Client: The target is a YhcG N-terminal domain-containing protein from Neisseriaceae: MGKEMAMMPADYVQWLADIKNRVLTARQRAALAVNAELVSLYWHIGRDILQRQAAQGWGSKVIDRLGRDLREAFPEMKGFSTRNLKYMRAFAEAWTDFEIVQQVAAQLPWFHLCTLIDKMKDTQQTENKR

The starting binder is an antibody Fv: VH: QVQLQESGPGLVKPSETLSLTCTVSGFISKDSFFHWVRQAPGKGLEWLGVINYDGSTQYNTPFTSRLTISVDTSKNQFSLKLSSVTAADTAVYYCARSENTAYLHWGQGTLVTVSS VL: EIVLTQSPDFQSVTPKEKVTITCRASQSALEELHWYQQKPDQSPKLLIKHISELHSGIPSRFSGSGSGTDFTLTINSLEAEDAATYYCQQTFIYPRTFGQGTKLEIK

Predicted structure:
């Protein structure tokens, strides 16, 4: 058992450990980068929804229509359900500074942000009952 | 009124570490982000990285192995260290403050020359 | 990474004329596109943020327009003090990137 390890280059075990670590780090960084760009896009979609509903008088059905149109245009993509679009709107309402959003997006996956949004709504509902 | 001032050595030898400090004066929002941007002589602007007040950073990809940005909130200072410099790192270095991604305030810039 | 390509690189202009500078992004920058002015031996100065929002204190002869990947800075009636290099910047994704610059000189 140990003799098979000794027949490899003297530093093979350490070299392999270093390679494994580089692979894991690269995979994590790639996953975080994809999430960060997605969260940033979702914020802008939510911002557009808010602005058009408030400034241009768009009705509540705009989210349903947007969802259908986006799913038709990008049938391979997930994330354009009516429910998820409402999260995007709530996200943009809660966070008005995109630079802060980009910092958060680098650290948190979208589902976690949705959980935070839900907790904020519960707090707001309690405050409103006062 | 927010003001930023870069400081540090104007001459750095090849292979050494370039070290700069940006001192921030005036009112500072917790929503502010601080950037380092450089401009090689006769060239355009190159973004190096950003830090916020809690110490979170993002670095431009070519610099991730050589660049460290840090903040000292007690002194309202943030700093840049760029290791293993070469002549290609000769540039005017700016610090800048942003809000909602727009760079509202820039320091005057400091020239750093990398030469033997 | 989003690459920004400005056009033209250089333009010699006559005072009181309209000047148009373009910035093209390699992919959509959405609304996260800003314009800066840099005079010789000076720091950059913010002109326009988020495509078309004029920064406080900037003369109304400056305007911005565009969307997605194609953006325009317009100087409606050029003044001699507008001789400078102009940069667009995207901040939709990291890394932040700048256009290569457009230098305006007065004839």

How does it sit?

Consultant: The structures and binding effects here are all predicted, with nothing measured. Numbering runs sequentially along each chain. The heavy-chain loops cover the target's loop residue Asp97 and the helix from Phe98 to Gln103. The light-chain loops meet target Phe98 and Gln102 and extend to another helix, around His44.

Client: The first step is heavy-chain Asp54Asn, in CDR-H2, where the aspartate hydrogen-bonds to target Gln103. Is binding worse or better?

Consultant: Better, as predicted, so this becomes the incumbent, the design to build on and beat. Asn54 has no stable target contact, heavy-chain Ser56 loses its bond to Gln103, and light-chain Tyr94 leaves target Gln102. Removing a charge may help, but the contacts don't explain the gain.

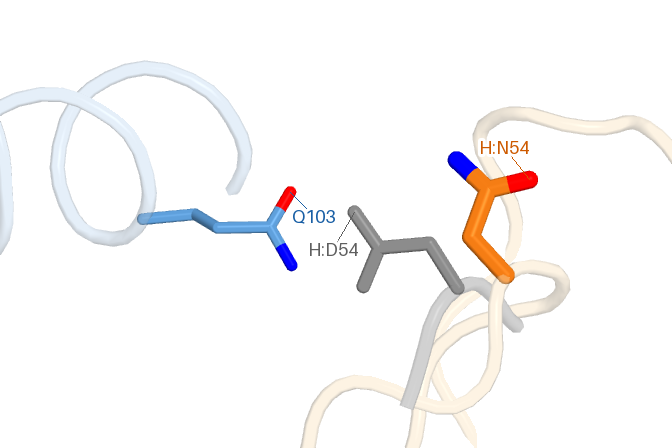
Heavy-chain Asp54Asn beside target Gln103, with the old side chain gray, the new one orange and target residues blue. These views use one predicted model apiece and draw its polar contacts as dashes; the text goes by what most predictions agree on, which may be fewer bonds.

Client: Heavy-chain Asn52 also hydrogen-bonds to target Gln103. Does the Asn52Ile variant bind more tightly than the incumbent?

Consultant: No; predicted binding is weaker. Isoleucine rests against Gln103, but its hydrocarbon side chain cannot hydrogen-bond, which probably accounts for the cost. Light-chain Ile93 also loses touch with target Glu37. Asn52 stays.

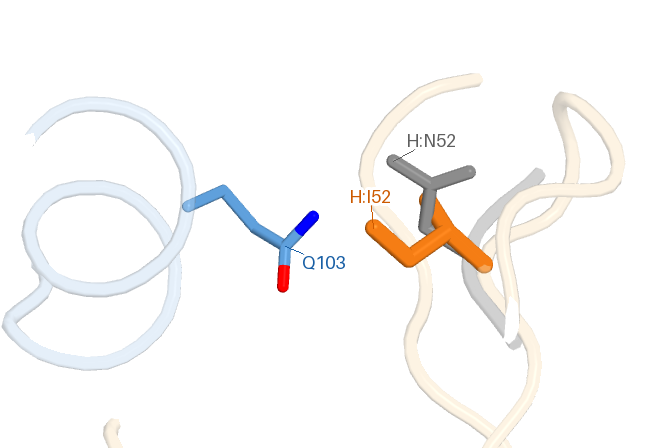
Heavy-chain Asn52Ile beside target Gln103.

Client: In CDR-H1, heavy-chain Phe33 lies against target Glu99, Ile100 and Gln103. With Phe33Tyr, is binding tightened or loosened?

Consultant: Greatly loosened, by the look of the prediction, so Phe33 remains. The variant cannot be placed reliably on the target. Tyrosine adds only a hydroxyl, so I infer that this spot lacks room or a partner for one.

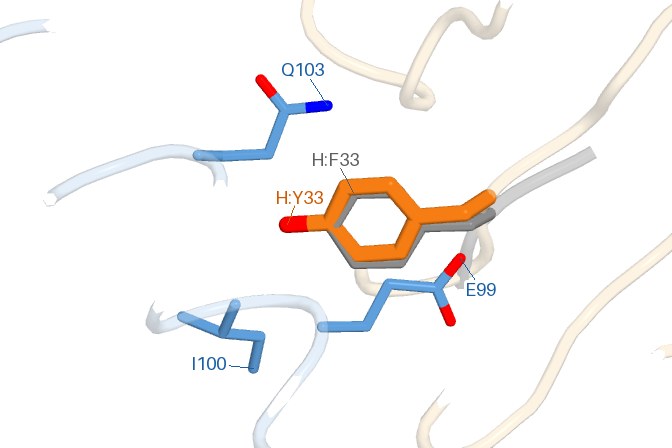
Heavy-chain Phe33Tyr with target Glu99, Ile100 and Gln103.

Client: Light-chain Phe92, in CDR-L3, touches target Ser40, His44 and Phe98, and its backbone bonds to Gln102. Does Phe92Leu make the association less stable?

Consultant: No, computed stability is about the same. Leucine keeps the Phe98 contact and backbone bond, which may be what matters here. It gives up Ser40 and His44, while light-chain Thr91 and Ile93 lose target Gln102 and Glu37, respectively. The swap is not carried forward.

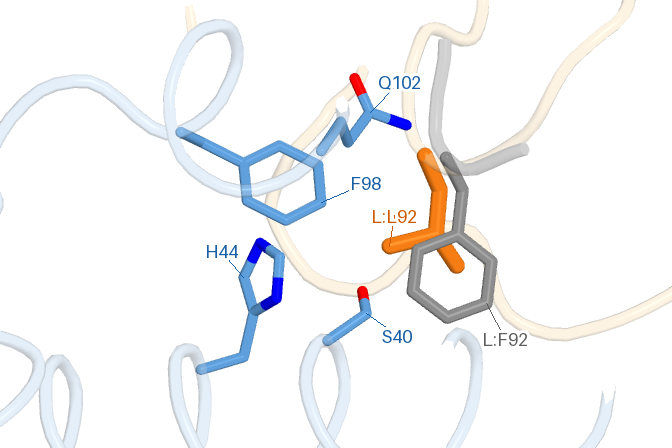
Light-chain Phe92Leu with target Ser40, His44, Phe98 and Gln102.

Client: Heavy-chain Gln58, in CDR-H2, only grazes target Ala106. Which way does Gln58Met shift affinity?

Consultant: Neither way; predicted affinity is about unchanged, and Gln58 stays. Methionine also just brushes Ala106, although light-chain Tyr94 regains target Gln102. The position seems too peripheral for a greasier side chain to matter.

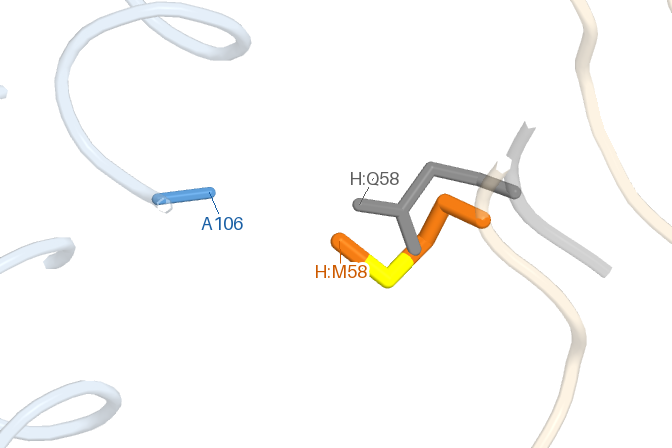
Heavy-chain Gln58Met near target Ala106.

Client: In CDR-H3, heavy-chain Thr101 sits against target Phe98 and Glu99, and its backbone hydrogen-bonds to Glu99. Is binding worse or better with Thr101Tyr?

Consultant: Far worse in the prediction, and the incumbent stands. No trustworthy arrangement of the complex emerges. A large ring probably cannot fit where the compact threonine approaches the helix so closely.

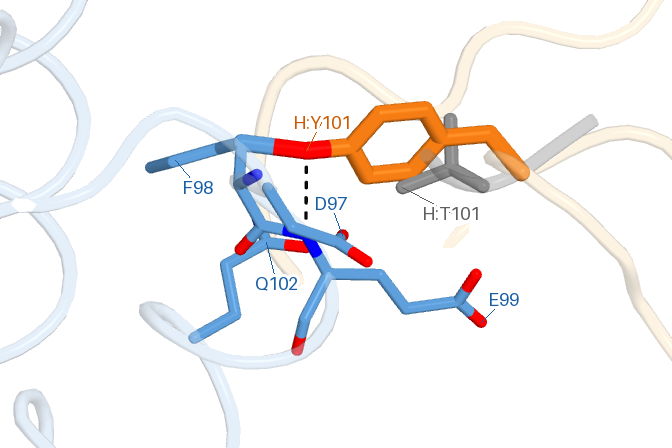
Heavy-chain Thr101Tyr with target Asp97, Phe98, Glu99 and Gln102.

Client: Heavy-chain His35, in CDR-H1, hydrogen-bonds to target Glu99. Does His35Asn bind more tightly than the incumbent?

Consultant: No, modelled binding is essentially unchanged, so His35 stays. The shorter asparagine makes no lasting target contact, while light-chain Tyr94 picks up target Gln102. The histidine's bond may be dispensable because heavy-chain Ser98 and Thr101 also hold Glu99.

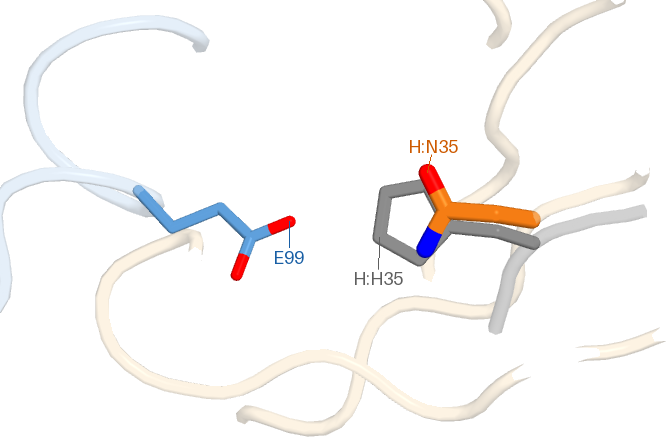
Heavy-chain His35Asn near target Glu99.

Client: Light-chain Glu32, in CDR-L1, hydrogen-bonds to target His44 and lies against both it and Phe98. Does Glu32Tyr tighten or loosen binding?

Consultant: It tightens it, going by the prediction, and this becomes the incumbent. Tyrosine keeps those contacts and adds a hydrogen bond to target Arg47. Its ring plausibly suits the aromatic neighbours, and light-chain Glu31 no longer sits near target Asp48, which may ease repulsion. The gain comes despite heavy-chain Thr101 losing target Phe98 and light-chain Leu30 losing target Leu41.

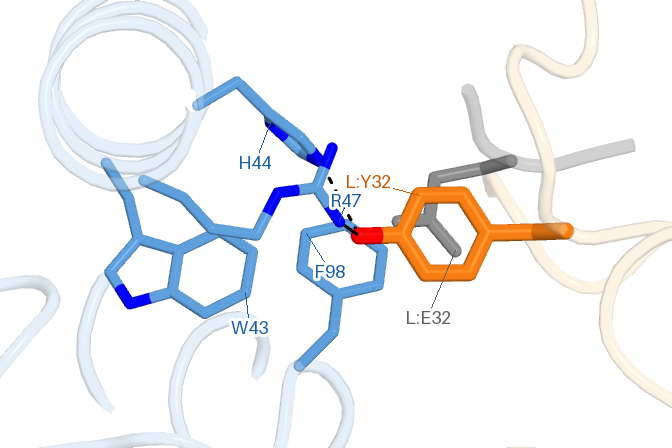
Light-chain Glu32Tyr with target Trp43, His44, Arg47 and Phe98.

Client: Heavy-chain Ser56, in CDR-H2, now only skims target Gln103 and Gln107. Predict the direction in which Ser56Phe shifts affinity.

Consultant: Upward; affinity is expected to rise, and the swap joins the incumbent. Phenylalanine settles against Gln103, and the backbone of light-chain Thr91 gains a bond to target Gln102. The broad ring likely covers helix surface that serine scarcely reaches.

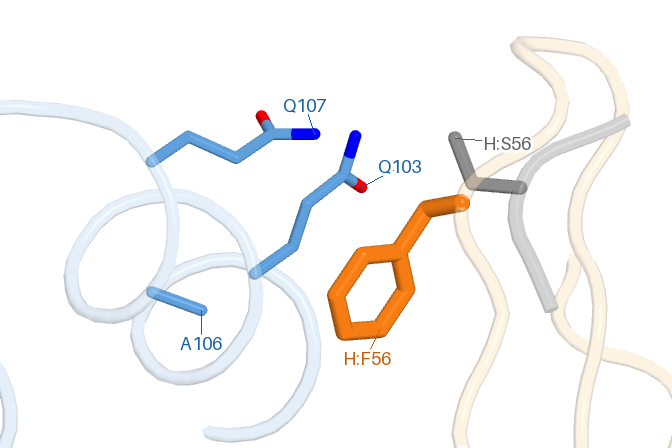
Heavy-chain Ser56Phe with target Gln103, Ala106 and Gln107.

Client: Light-chain Leu30, in CDR-L1, leans on target His44. Is binding worse or better with Leu30His?

Consultant: Worse, as computed, so leucine stays. Histidine finds no consistent contact with the target. Its flat, polar ring apparently cannot replace leucine's nonpolar packing.

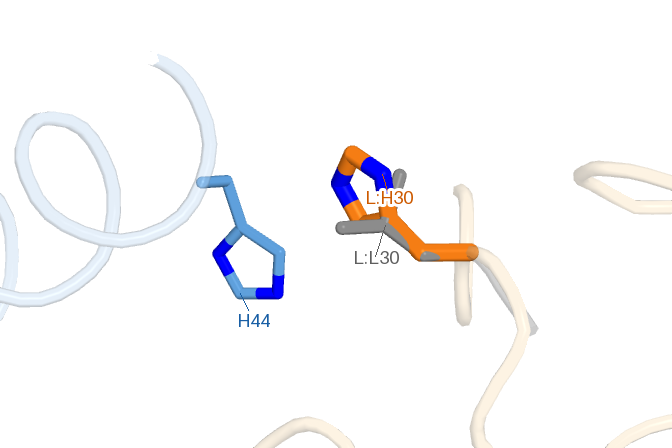
Light-chain Leu30His beside target His44.

Client: Heavy-chain Asn100, in CDR-H3, touches target Asp97 and hydrogen-bonds to the backbone of Phe98. Does Asn100Ile bind more tightly than the incumbent?

Consultant: No; predicted binding is far weaker, and Asn100 is kept. The variant's placement is too uncertain to assign contacts. Isoleucine has no amide to bond with the target backbone, so the swap may remove an anchor at the start of the helix.

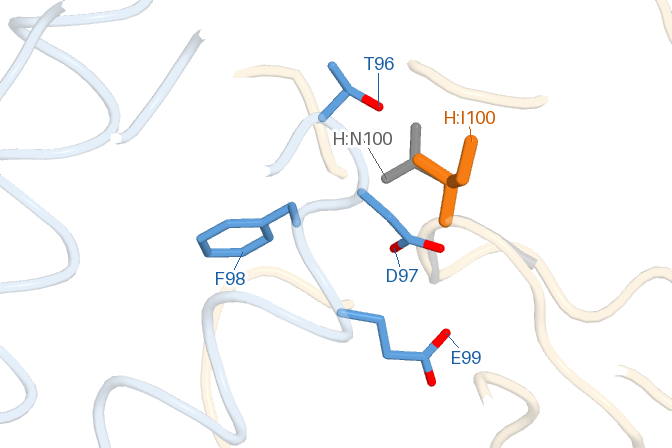
Heavy-chain Asn100Ile, laid onto the earlier design's pose, with target Thr96, Asp97, Phe98 and Glu99.

Client: Back at light-chain Leu30, against target His44, is binding tightened or loosened with Leu30Thr?

Consultant: Loosened, by the look of the model, so the incumbent holds. Threonine keeps no firm target contact, and light-chain Thr91 loses its backbone bond to target Gln102. Together with the histidine result, this suggests the position needs leucine's combination of reach and nonpolar surface.

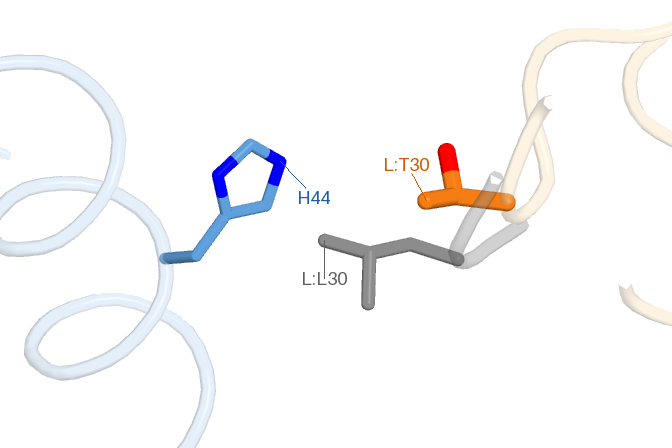
Light-chain Leu30Thr beside target His44.

Client: Light-chain Ile93, in CDR-L3, hardly reaches target Gln102. Does Ile93Leu make the association less stable?

Consultant: No, predicted stability is about the same, and Ile93 stays. Leucine is just as marginal there, although heavy-chain Phe56 gains contact with target Gln107. Exchanging similar side chains at the rim presumably changes little.

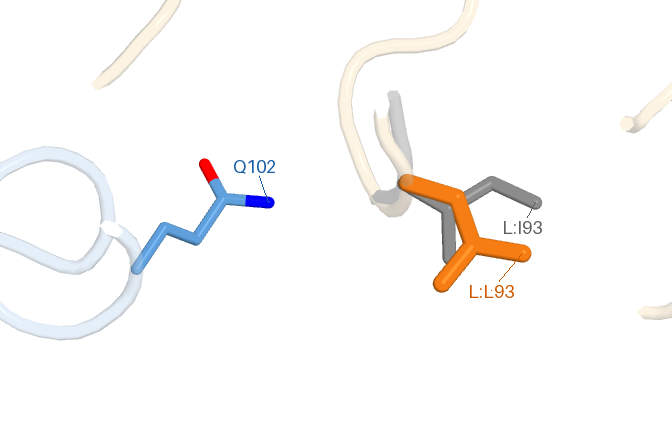
Light-chain Ile93Leu near target Gln102.

Client: Light-chain Tyr32 hydrogen-bonds to target His44 and Arg47 and rests against His44 and Phe98. Which way does Tyr32Glu shift affinity?

Consultant: Downward; affinity is predicted to drop, so Tyr32 remains. Glutamate keeps His44 and Phe98 but loses the Arg47 bond, despite its complementary charge. Light-chain Phe92 and Ile93 regain target His44 and Glu37, respectively, without making up the difference. That supports a role for tyrosine's ring and reach.

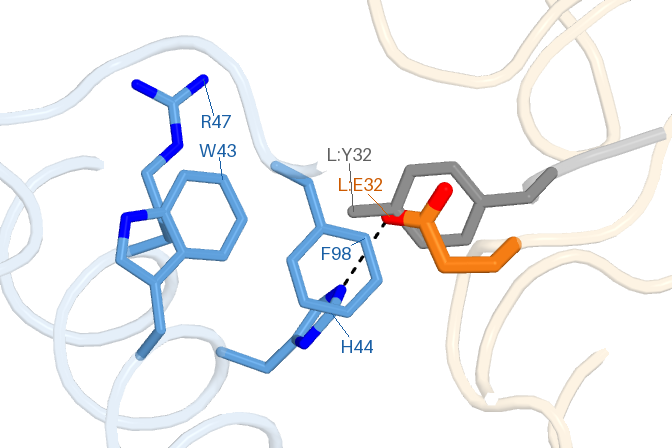
Light-chain Tyr32Glu with target Trp43, His44, Arg47 and Phe98.

Client: Heavy-chain Thr101 now touches target Glu99 and bonds to it through its own backbone. Is binding worse or better with Thr101His?

Consultant: Far worse, the prediction says, so threonine stays. Histidine keeps those contacts, touches target Phe98 and adds a bond to Glu99's backbone. But hydrogen bonds vanish elsewhere: heavy-chain His35 to Glu99, heavy-chain Asn100 to Phe98, and light-chain Thr91 to target Gln102. As with tyrosine, the ring seems too bulky, here gaining contacts at its neighbours' expense.

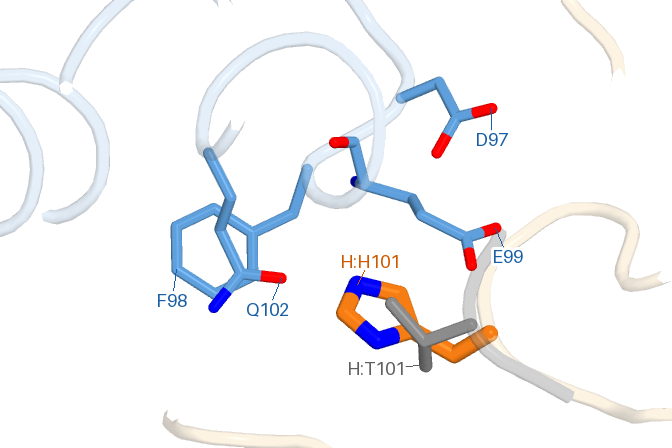
Heavy-chain Thr101His with target Asp97, Phe98, Glu99 and Gln102.

Client: Heavy-chain Asp31, in CDR-H1, lies against target Ile100. Does Asp31Glu bind more tightly than the incumbent?

Consultant: No, computed binding is essentially unchanged, and Asp31 stays. Glutamate carries the same charge and also meets Ile100, so its extra length appears to add nothing.

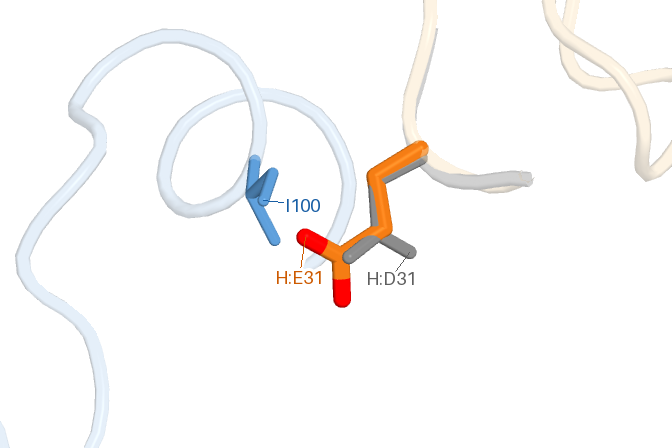
Heavy-chain Asp31Glu beside target Ile100.

Client: Which design comes out best overall?

Consultant: The one combining heavy-chain Asp54Asn/Ser56Phe with light-chain Glu32Tyr: VH: QVQLQESGPGLVKPSETLSLTCTVSGFISKDSFFHWVRQAPGKGLEWLGVINYNGFTQYNTPFTSRLTISVDTSKNQFSLKLSSVTAADTAVYYCARSENTAYLHWGQGTLVTVSS VL: EIVLTQSPDFQSVTPKEKVTITCRASQSALEYLHWYQQKPDQSPKLLIKHISELHSGIPSRFSGSGSGTDFTLTINSLEAEDAATYYCQQTFIYPRTFGQGTKLEIK

Its predicted binding is far better than the starting design's, with moderate confidence in the modelled interface.

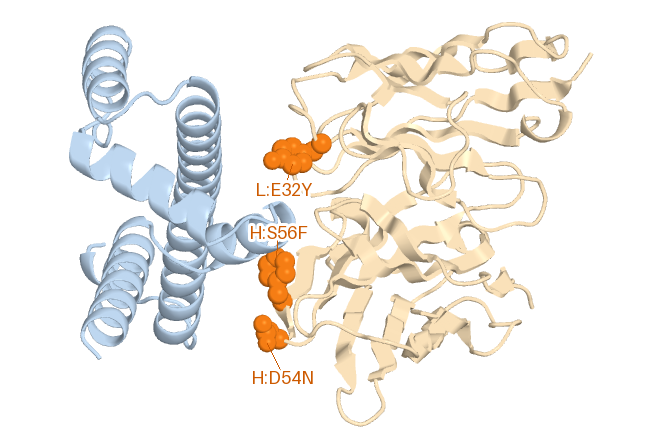
The whole final complex, with the target pale blue, the binder pale orange and side chains that differ from the start as orange spheres.

Client: So what does this target want from a binder?

Consultant: Along target Asp97 to Gln103, the predictions favor a close fit from the heavy chain: an unadorned phenyl ring at 33, hydrogen-bonding amides at 52 and 100, and compact threonine at 101. Nearby, they prefer neutral asparagine to aspartate at 54, and phenylalanine to serine at 56.

Around target His44 and Arg47, they favor light-chain leucine at 30 for packing and tyrosine at 32 for both packing and hydrogen bonding. In the final model, light-chain Glu31 and Arg96 form salt bridges with target Arg47 and Glu99, respectively, though no step tests them.

Heavy-chain 31, 35 and 58 and light-chain 92 and 93 each tolerate the swap tried, without gain. The predictions argue against polar replacements for light-chain Leu30 and isoleucine at heavy-chain 52, and most strongly against a hydroxyl on heavy-chain Phe33, isoleucine in place of heavy-chain Asn100, or a bulky ring at heavy-chain 101.